Designing a nanobody against Mucorales phosphoglycerate mutase

A glutamate on a helix is the most distinctive residue of this site, a negative charge beside a short strand and a loop. The target is phosphoglycerate mutase from Mucorales. None of these binders has been made or assayed, so structures and outcomes alike are computed predictions.

Target sequence: MTATITFVRHGNTDANVERWLQGQTDTVLNAKGLEQAELVGDRLSNEGFDIIYCSDLERCKQTLKPISRHYPTTPIVYRPVLRERGFGSLSGKPLAFLNNESMRQRVSVDKLVKQSGGESENEFETRVIQAYHDIAKGTATGQRVLVVTHGGPLHILTQYWIEHAGFSVHPSIYGTQGYRHGNTAVTRLKINSGQPHCGIIELLNSTCHLAEHQQSGRSVAV

Starting nanobody: QVQLVESGGGVVQPGRSLRLSCAASGSNFRIVLMGWYRQAPGKQRELVASIKIVGDIINYADSVKGRFTISRDNSKNTMYLQMNSLKPEDTAVYYCYAQVVILLGFGGRELLNYWGQGTQVTVSS

Predicted structure:
Amino acid sequence: MTATITFVRHGNTDANVERWLQGQTDTVLNAKGLEQAELVGDRLSNEGFDIIYCSDLERCKQTLKPISRHYPTTPIVYRPVLRERGFGSLSGKPLAFLNNESMRQRVSVDKLVKQSGGESENEFETRVIQAYHDIAKGTATGQRVLVVTHGGPLHILTQYWIEHAGFSVHPSIYGTQGYRHGNTAVTRLKINSGQPHCGIIELLNSTCHLAEHQQSGRSVAV
Amino acid sequence: QVQLVESGGGVVQPGRSLRLSCAASGSNFRIVLMGWYRQAPGKQRELVASIKIVGDIINYADSVKGRFTISRDNSKNTMYLQMNSLKPEDTAVYYCYAQVVILLGFGGRELLNYWGQGTQVTVSS
Repeated sequence: MTATITFVRHGNTDANVERWLQGQTDTVLNAKGLEQAELVGDRLSNEGFDIIYCSDLERCKQTLKPISRHYPTTPIVYRPVLRERGFGSLSGKPLAFLNNESMRQRVSVDKLVKQSGGESENEFETRVIQAYHDIAKGTATGQRVLVVTHGGPLHILTQYWIEHAGFSVHPSIYGTQGYRHGNTAVTRLKINSGQPHCGIIELLNSTCHLAEHQQSGRSVAV
Repeated sequence: QVQLVESGGGVVQPGRSLRLSCAASGSNFRIVLMGWYRQAPGKQRELVASIKIVGDIINYADSVKGRFTISRDNSKNTMYLQMNSLKPEDTAVYYCYAQVVILLGFGGRELLNYWGQGTQVTVSS
């Protein structure tokens, strides 16, 4: 009585390369990101997805487009709750700015983000875990689900599955980058349908569709 | 930085029992799964039993179900494998295995696999 949920992080953007906070700013894929999206689309062409959830931000939509061409009748549901963390007025700032400003003001990075109109870490974690629970609870027997989202949500969910839920992880799976996911990386869960709290992580942060020079982006934020 | 030490292997007759222990030591780590693998000569290493710590979710290989029991003590740093009704085909080197989260500064984390050096179990008449 199993279902599968496959997660994909959006393709590369200039913010990823230049290391600035895009957050909920509606950035687009760069040329490399478009190539990555085509490659993950080919990789996932025969997965048999029955439903697709996607962040409503453009970089996720662009990543989904080469995938969804193979699934012309599959419903696509856009969810703002799948967005990257909101950074408020810090959006567009270099990542280094956060650390420097945190030290200068003597406040945590998290508090600085909240003060800037962004989401606290707790608010962000809560909505992301709830979004996952809603998707997983809604799965029917044999259903295959695709979720296209961002690095921040995937970092939170990876920590949740491994450290705070009952997911088994194959011995060949390990995270050397603090649960970070490459651009267009594929993660796949197998769960008992409707049961979000335990299962098997069959793939984690897999970029096997990319050649070495096409790899990119294992940032925690952005 | 995490070390796994097995004990309890040996030579026994078919139908007898052995109990393996595995102790984990180190600093700044959290175990998320522990288990036992075994490797017979000329064979690939295979899962015997595992415990996912959250929920105490146990998995056994089909070949050992009903004969082997995995457990851990309340400290969460020691795991046991009770092996009853041993058969010659259980002969192998048994490896303690752990999936461990290493806590890095600034909220960073790594998931790493650790293996013990192995303990020989030989079942023969």

Numbering is sequential along each chain, not an antibody scheme. Residues named from 159 upward are the target's, and the rest are the binder's.

Initially, binder Arg30 and Arg109 form salt bridges with that glutamate, Glu163. Lys52, Gln99, Leu111 and Asn113 hydrogen-bond to the target backbone, while Tyr37 and Tyr97 rest against target Pro171. Each step modifies the running best, beginning with this design.

1. Compared with the running best, the binder carrying Val54Thr and Leu111Ile shows a large loss of predicted affinity. Val54 in CDR2 normally touches target His164 and Ala165, while Leu111 in CDR3 covers Ile162 and Val169 and bonds backbone to backbone with Gly175. Added polarity or shifted branching may spoil the fit, but the variant cannot be placed reliably.

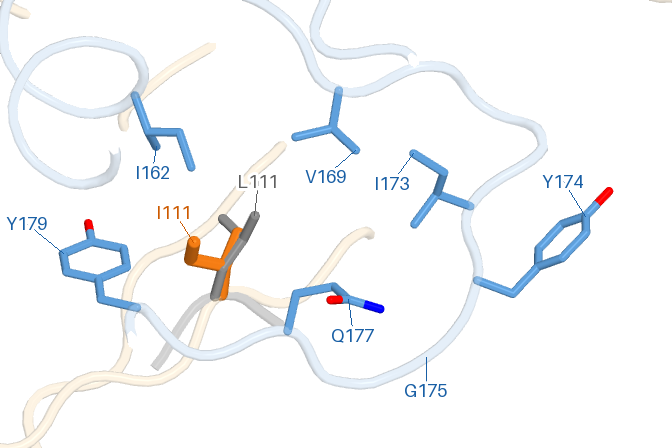
Leu111Ile near target Ile162, Val169 and Gly175, with the old side chain gray, the new one orange and target residues blue. Only one of the repeated predictions is pictured each time, with dashes for its possible hydrogen bonds; a bond that most other predictions lack is treated as absent in the text.

2. The predicted affinity conferred by Arg30His and Arg109Asn trails far behind that of the running best. No dependable binding mode emerges. Neither replacement has arginine's reach or steady positive charge, so target Glu163 probably loses its charged partners.

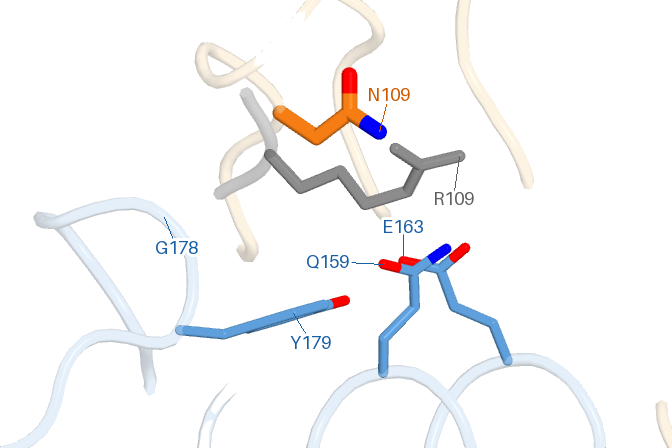
Arg109Asn, laid onto the earlier design's pose, near target Gln159, Glu163 and Tyr179.

3. The modelled affinity of the Arg109Gln and Asn113Met variant, set against the running best, comes out behind. Gln109 still touches target Tyr179 and hydrogen-bonds to Gln159, but gives up the Glu163 salt bridge. Met113 trades a hydrogen bond to the Pro171 backbone for contact with Val169. A new backbone bond between Leu111 and target Gln177 apparently does not compensate.

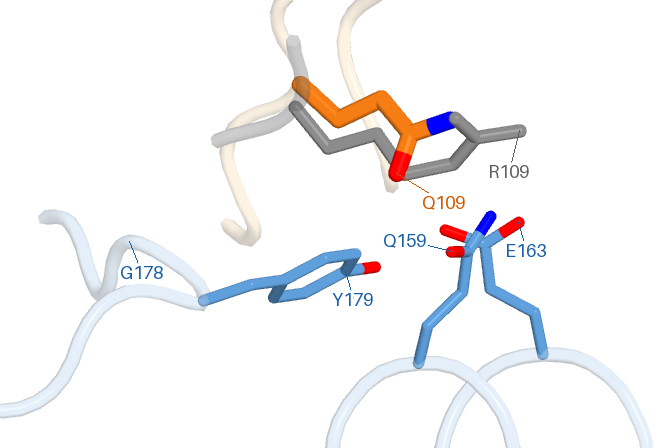
Arg109Gln beside target Gln159, Glu163 and Tyr179.

4. For Arg30Lys with Lys52Asn, predicted binding is much lower, and the complex is uncertain. Position 30 keeps its charge, with less reach toward target Glu163. Asparagine may be too short to reproduce Lys52's hydrogen bonds to the backbone of target Ile162 and Phe167. Either change could be responsible.

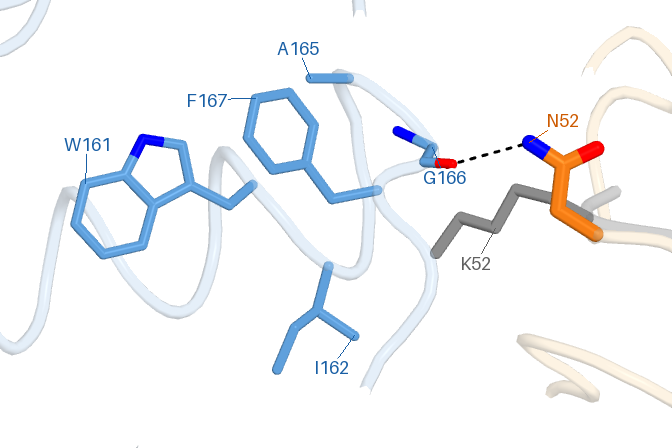
Lys52Asn beside target Ile162, Gly166 and Phe167.

5. The binder with Val54Thr and Gln99Asn is expected to underperform the running best by a wide margin. Gln99 lies against target Val169 and hydrogen-bonds to its backbone. Asparagine offers the same amide on a chain one carbon shorter and may not reach, though there is no trustworthy pose to check. Val54Thr, shared with step 1, is also suspect.

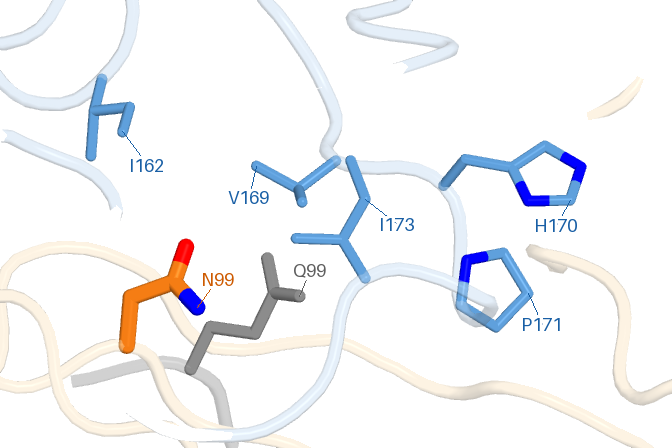
Gln99Asn near target Val169, His170 and Pro171.

6. For the Ile57Gln and Leu111Glu variant, the computed strength of binding shrinks sharply. Ile57 originally rests on target Gly166, and Leu111 on Ile162 and Val169. The new placement is unresolved, but burying a carboxylate against those hydrocarbon side chains would likely be costly.

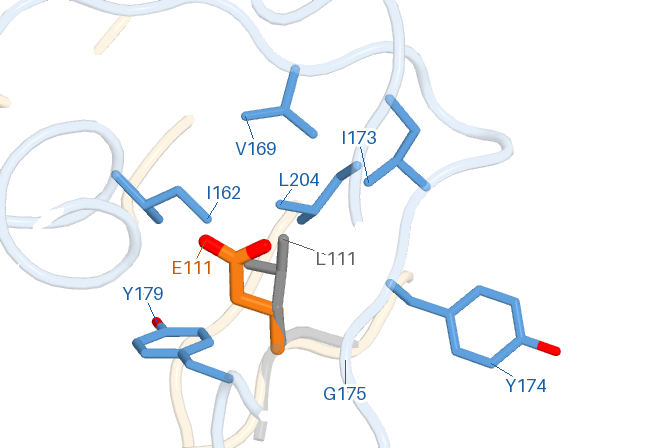
Leu111Glu, overlaid on the earlier pose, near target Ile162 and Val169.

7. Relative to the running best, the binder carrying Val54Ile and Val101Ile shows a large predicted loss of affinity. Ile54 keeps target His164 but swaps Ala165 for Glu163, which Ile101 also touches, and Arg109 loses contact with Gln159. Crowding around the glutamate is possible, but these modest shifts do not explain so large a drop.

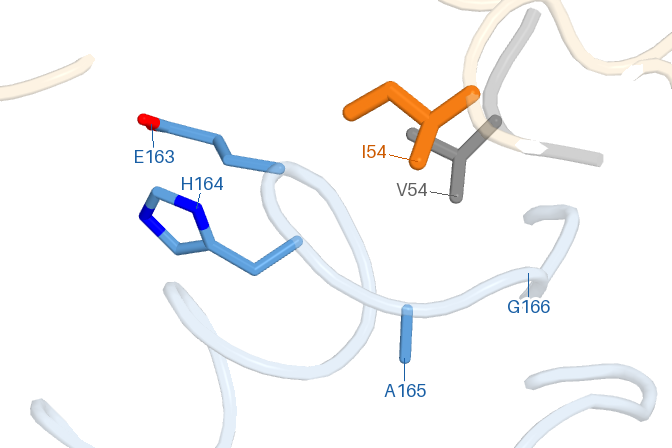
Val54Ile beside target Glu163, His164 and Ala165.

8. The affinity expected from Tyr97Ile and Leu111Arg falls far short of the running best's, with no credible complex to inspect. Removing the aromatic ring probably weakens packing against target Pro171. Arginine, like glutamate in step 6, would bring a charge to the nonpolar Ile162 and Val169.

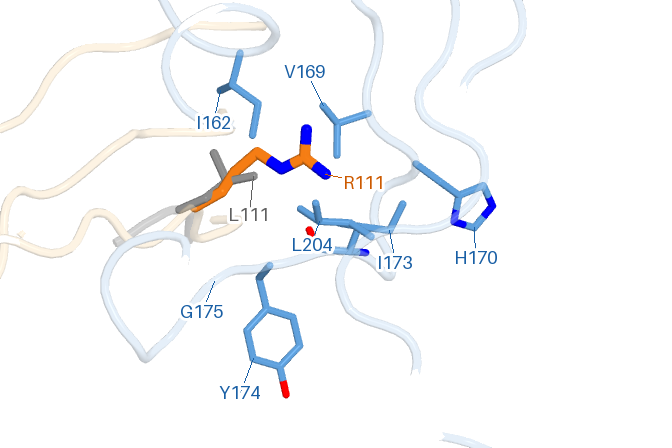
Leu111Arg, laid onto the earlier pose, near target Ile162, Val169 and Ile173.

9. Set against the running best, the Leu111Trp and Asn113Phe variant comes out far behind in predicted affinity. Its pose is doubtful. Tryptophan is hydrophobic but may be too bulky for leucine's place, and the phenylalanine side chain cannot hydrogen-bond to the backbone of target Pro171.

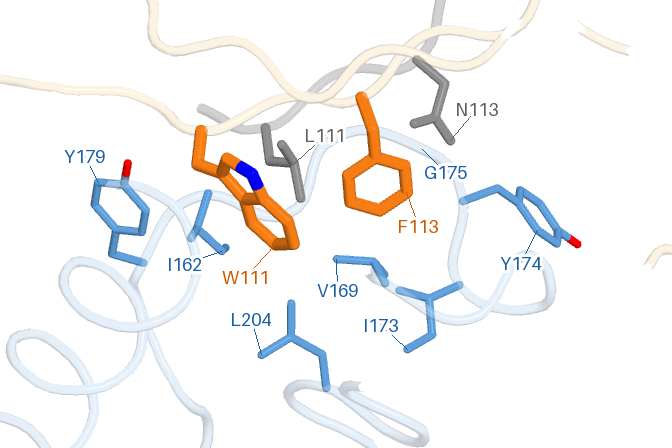
Leu111Trp and Asn113Phe with target Ile162, Val169 and Ile173.

10. For Val54Gln with Val101His, modelled binding is much lower. The valines sit against the target stretch from Glu163 to Ala165, where larger, more polar side chains may fit poorly, although no reliable structure confirms this. The starting design remains the running best.

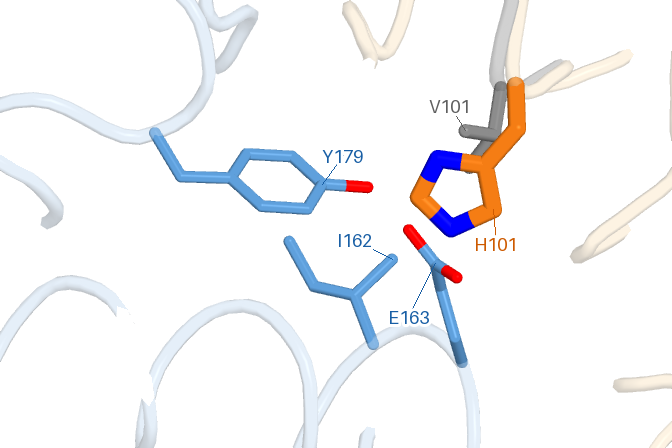
Val101His, overlaid on the earlier pose, near target Ile162, Glu163 and Tyr179.

11. The binder with Leu33Tyr and Glu110Gln is predicted to outbind the running best. Leu33 in CDR1 has no lasting target contact, whereas the longer tyrosine reaches Ser168. Gln110 stays against target Thr176 while shedding a negative charge. Lys52 also rearranges, leaving target Gly166 and the backbone of Ile162 and Phe167 to touch Ser168 and hydrogen-bond to the Gly199 backbone. Leu111 gains a backbone bond with target Gln177. Fuller coverage of the strand may help, but neither change can be credited alone. Both are carried forward.

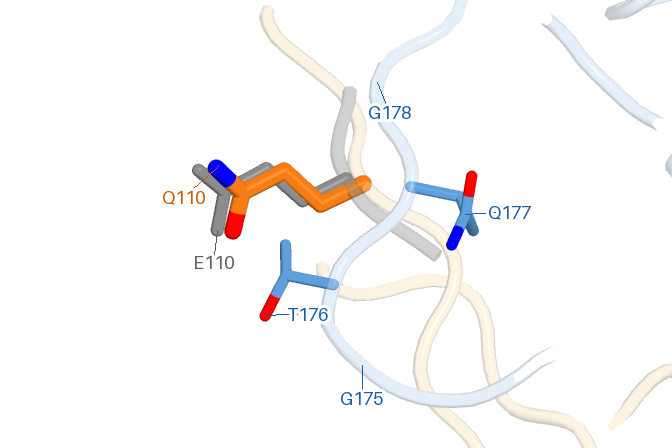
Glu110Gln beside target Thr176 and Gln177.

12. For the Lys52Ser and Ile57Tyr variant, predicted binding strength shrinks. Ser52 touches target Gly166 but forfeits lysine's contacts with Phe167, Ser168 and the Gly199 backbone. Tyr57 lies against Gly166, His197 and Cys198, a surface isoleucine only grazes, and Val54 shifts from Ala165 to Glu163. The added aromatic packing seems not to replace what lysine supplies, and both changes are dropped.

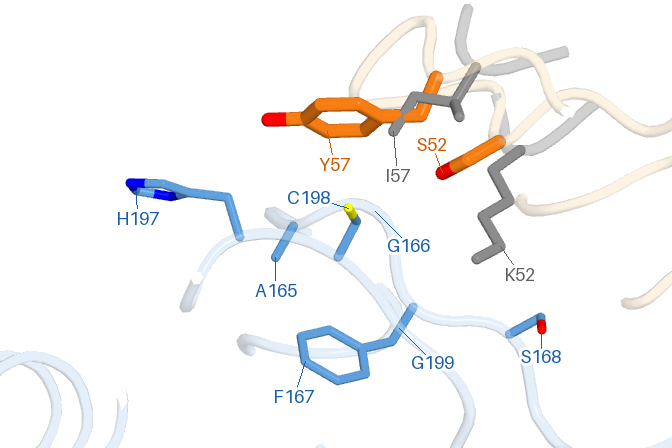
Lys52Ser and Ile57Tyr near target Gly166, Ser168, His197, Cys198 and Gly199.

13. In comparison to the running best, the binder carrying Asp56Asn and Leu112Glu shows a gain in predicted affinity. Glu112 keeps leucine's packing against target Thr176 and adds a hydrogen bond to it, as suits a carboxylate beside a hydroxyl. Position 56 has no persistent target contact before or after. The new bond is the likelier explanation, though removing Asp56's charge could contribute. Both changes join the running best.

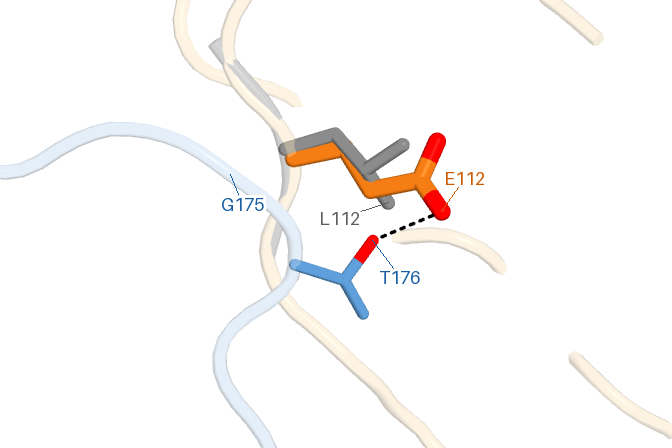
Leu112Glu beside target Gly175 and Thr176.

14. The computed affinity conferred by Arg30Glu and Arg109Thr trails the running best's by a long way, and no convincing pose is found. Glu30 would be expected to repel target Glu163. The short, neutral Thr109 cannot form a salt bridge and may no longer reach Tyr179.

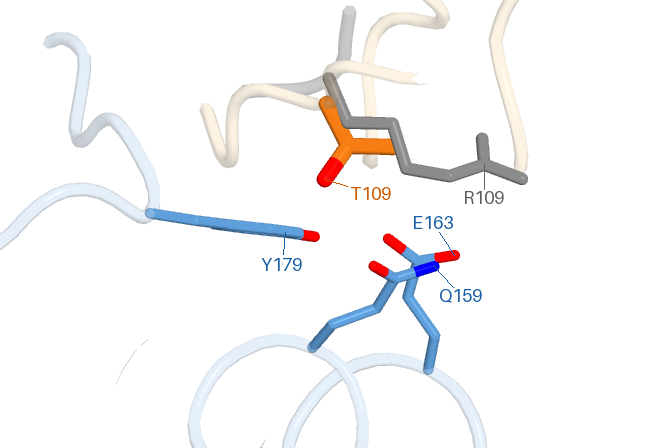
Arg109Thr, laid onto the earlier pose, near target Gln159, Glu163 and Tyr179.

15. The predicted affinity of the Lys52Thr and Arg109Ser variant comes out far behind that of the running best. The binder's placement is uncertain, but these short hydroxyl side chains probably sacrifice both Lys52's bond to target Gly199 and Arg109's pairing with Glu163.

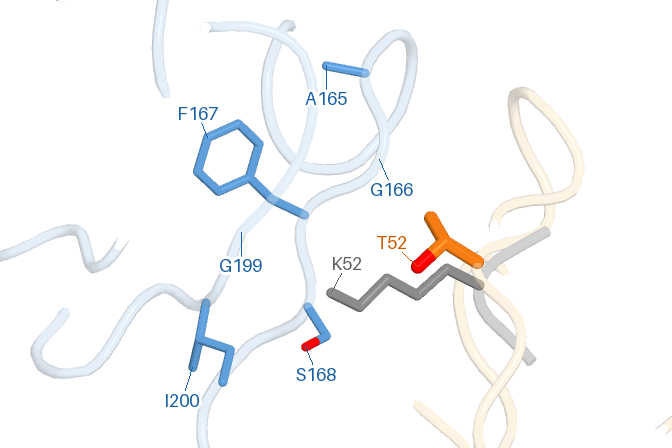
Lys52Thr near target Phe167, Ser168 and Gly199.

16. For Tyr33Asn with Val101Ile, expected binding is much lower. Asn33 only brushes target Ser168, and position 101 moves from Glu163 to Ile162. Leu111 loses both Ile162 and its backbone bond with Gln177, and Gln110 leaves Thr176, although Asn113 regains its bond to Pro171. Ile101 may be displacing Leu111. Val101Ile also accompanies the loss in step 7, but is never tried alone.

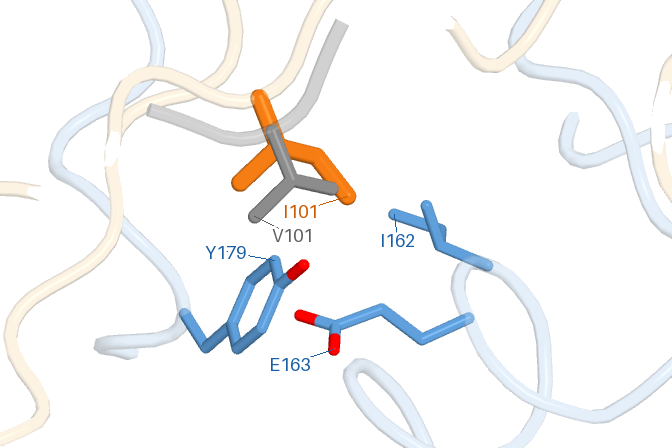
Val101Ile beside target Ile162, Glu163 and Tyr179.

The best design overall is the one from step 13, carrying Leu33Tyr, Asp56Asn, Glu110Gln and Leu112Glu. It is predicted to bind far better than the start, and its interface is modelled with confidence.

Final nanobody: QVQLVESGGGVVQPGRSLRLSCAASGSNFRIVYMGWYRQAPGKQRELVASIKIVGNIINYADSVKGRFTISRDNSKNTMYLQMNSLKPEDTAVYYCYAQVVILLGFGGRQLENYWGQGTQVTVSS

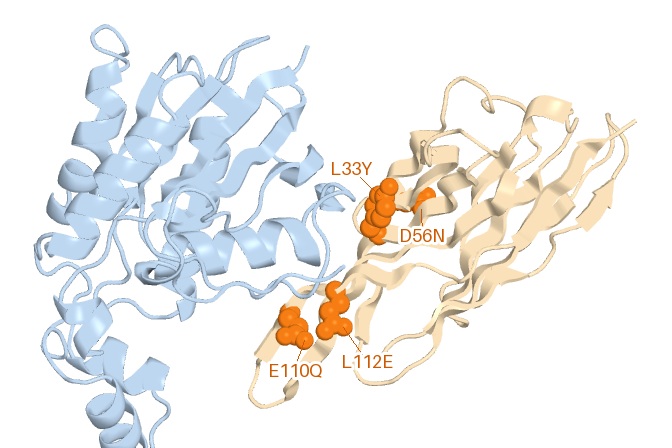
The whole final complex, with the target pale blue, the binder pale orange and side chains that differ from the start as orange spheres.

So what does this target want? Because the changes come in pairs, preferences at single positions are inferences. The predictions favor long, positive side chains at binder positions 30, 52 and 109: arginines to pair with target Glu163, and Lys52 to reach the Gly199 backbone. They favor leucine at 111 over target Ile162 and Val169, with compact valines at 54 and 101 near the helix end.

Along the strand and loop, the favored design places Tyr33 against target Ser168, and Tyr37 and Tyr97 against Pro171. Gln99 and Asn113 offer amides to the backbone of Val169 and Ile173, while Gln110 and the hydrogen-bonding Glu112 meet Thr176. The predictions argue against shortening or neutralizing the basic residues, putting charge or bulk at 111, and making the valines larger or more polar, even through changes that look conservative.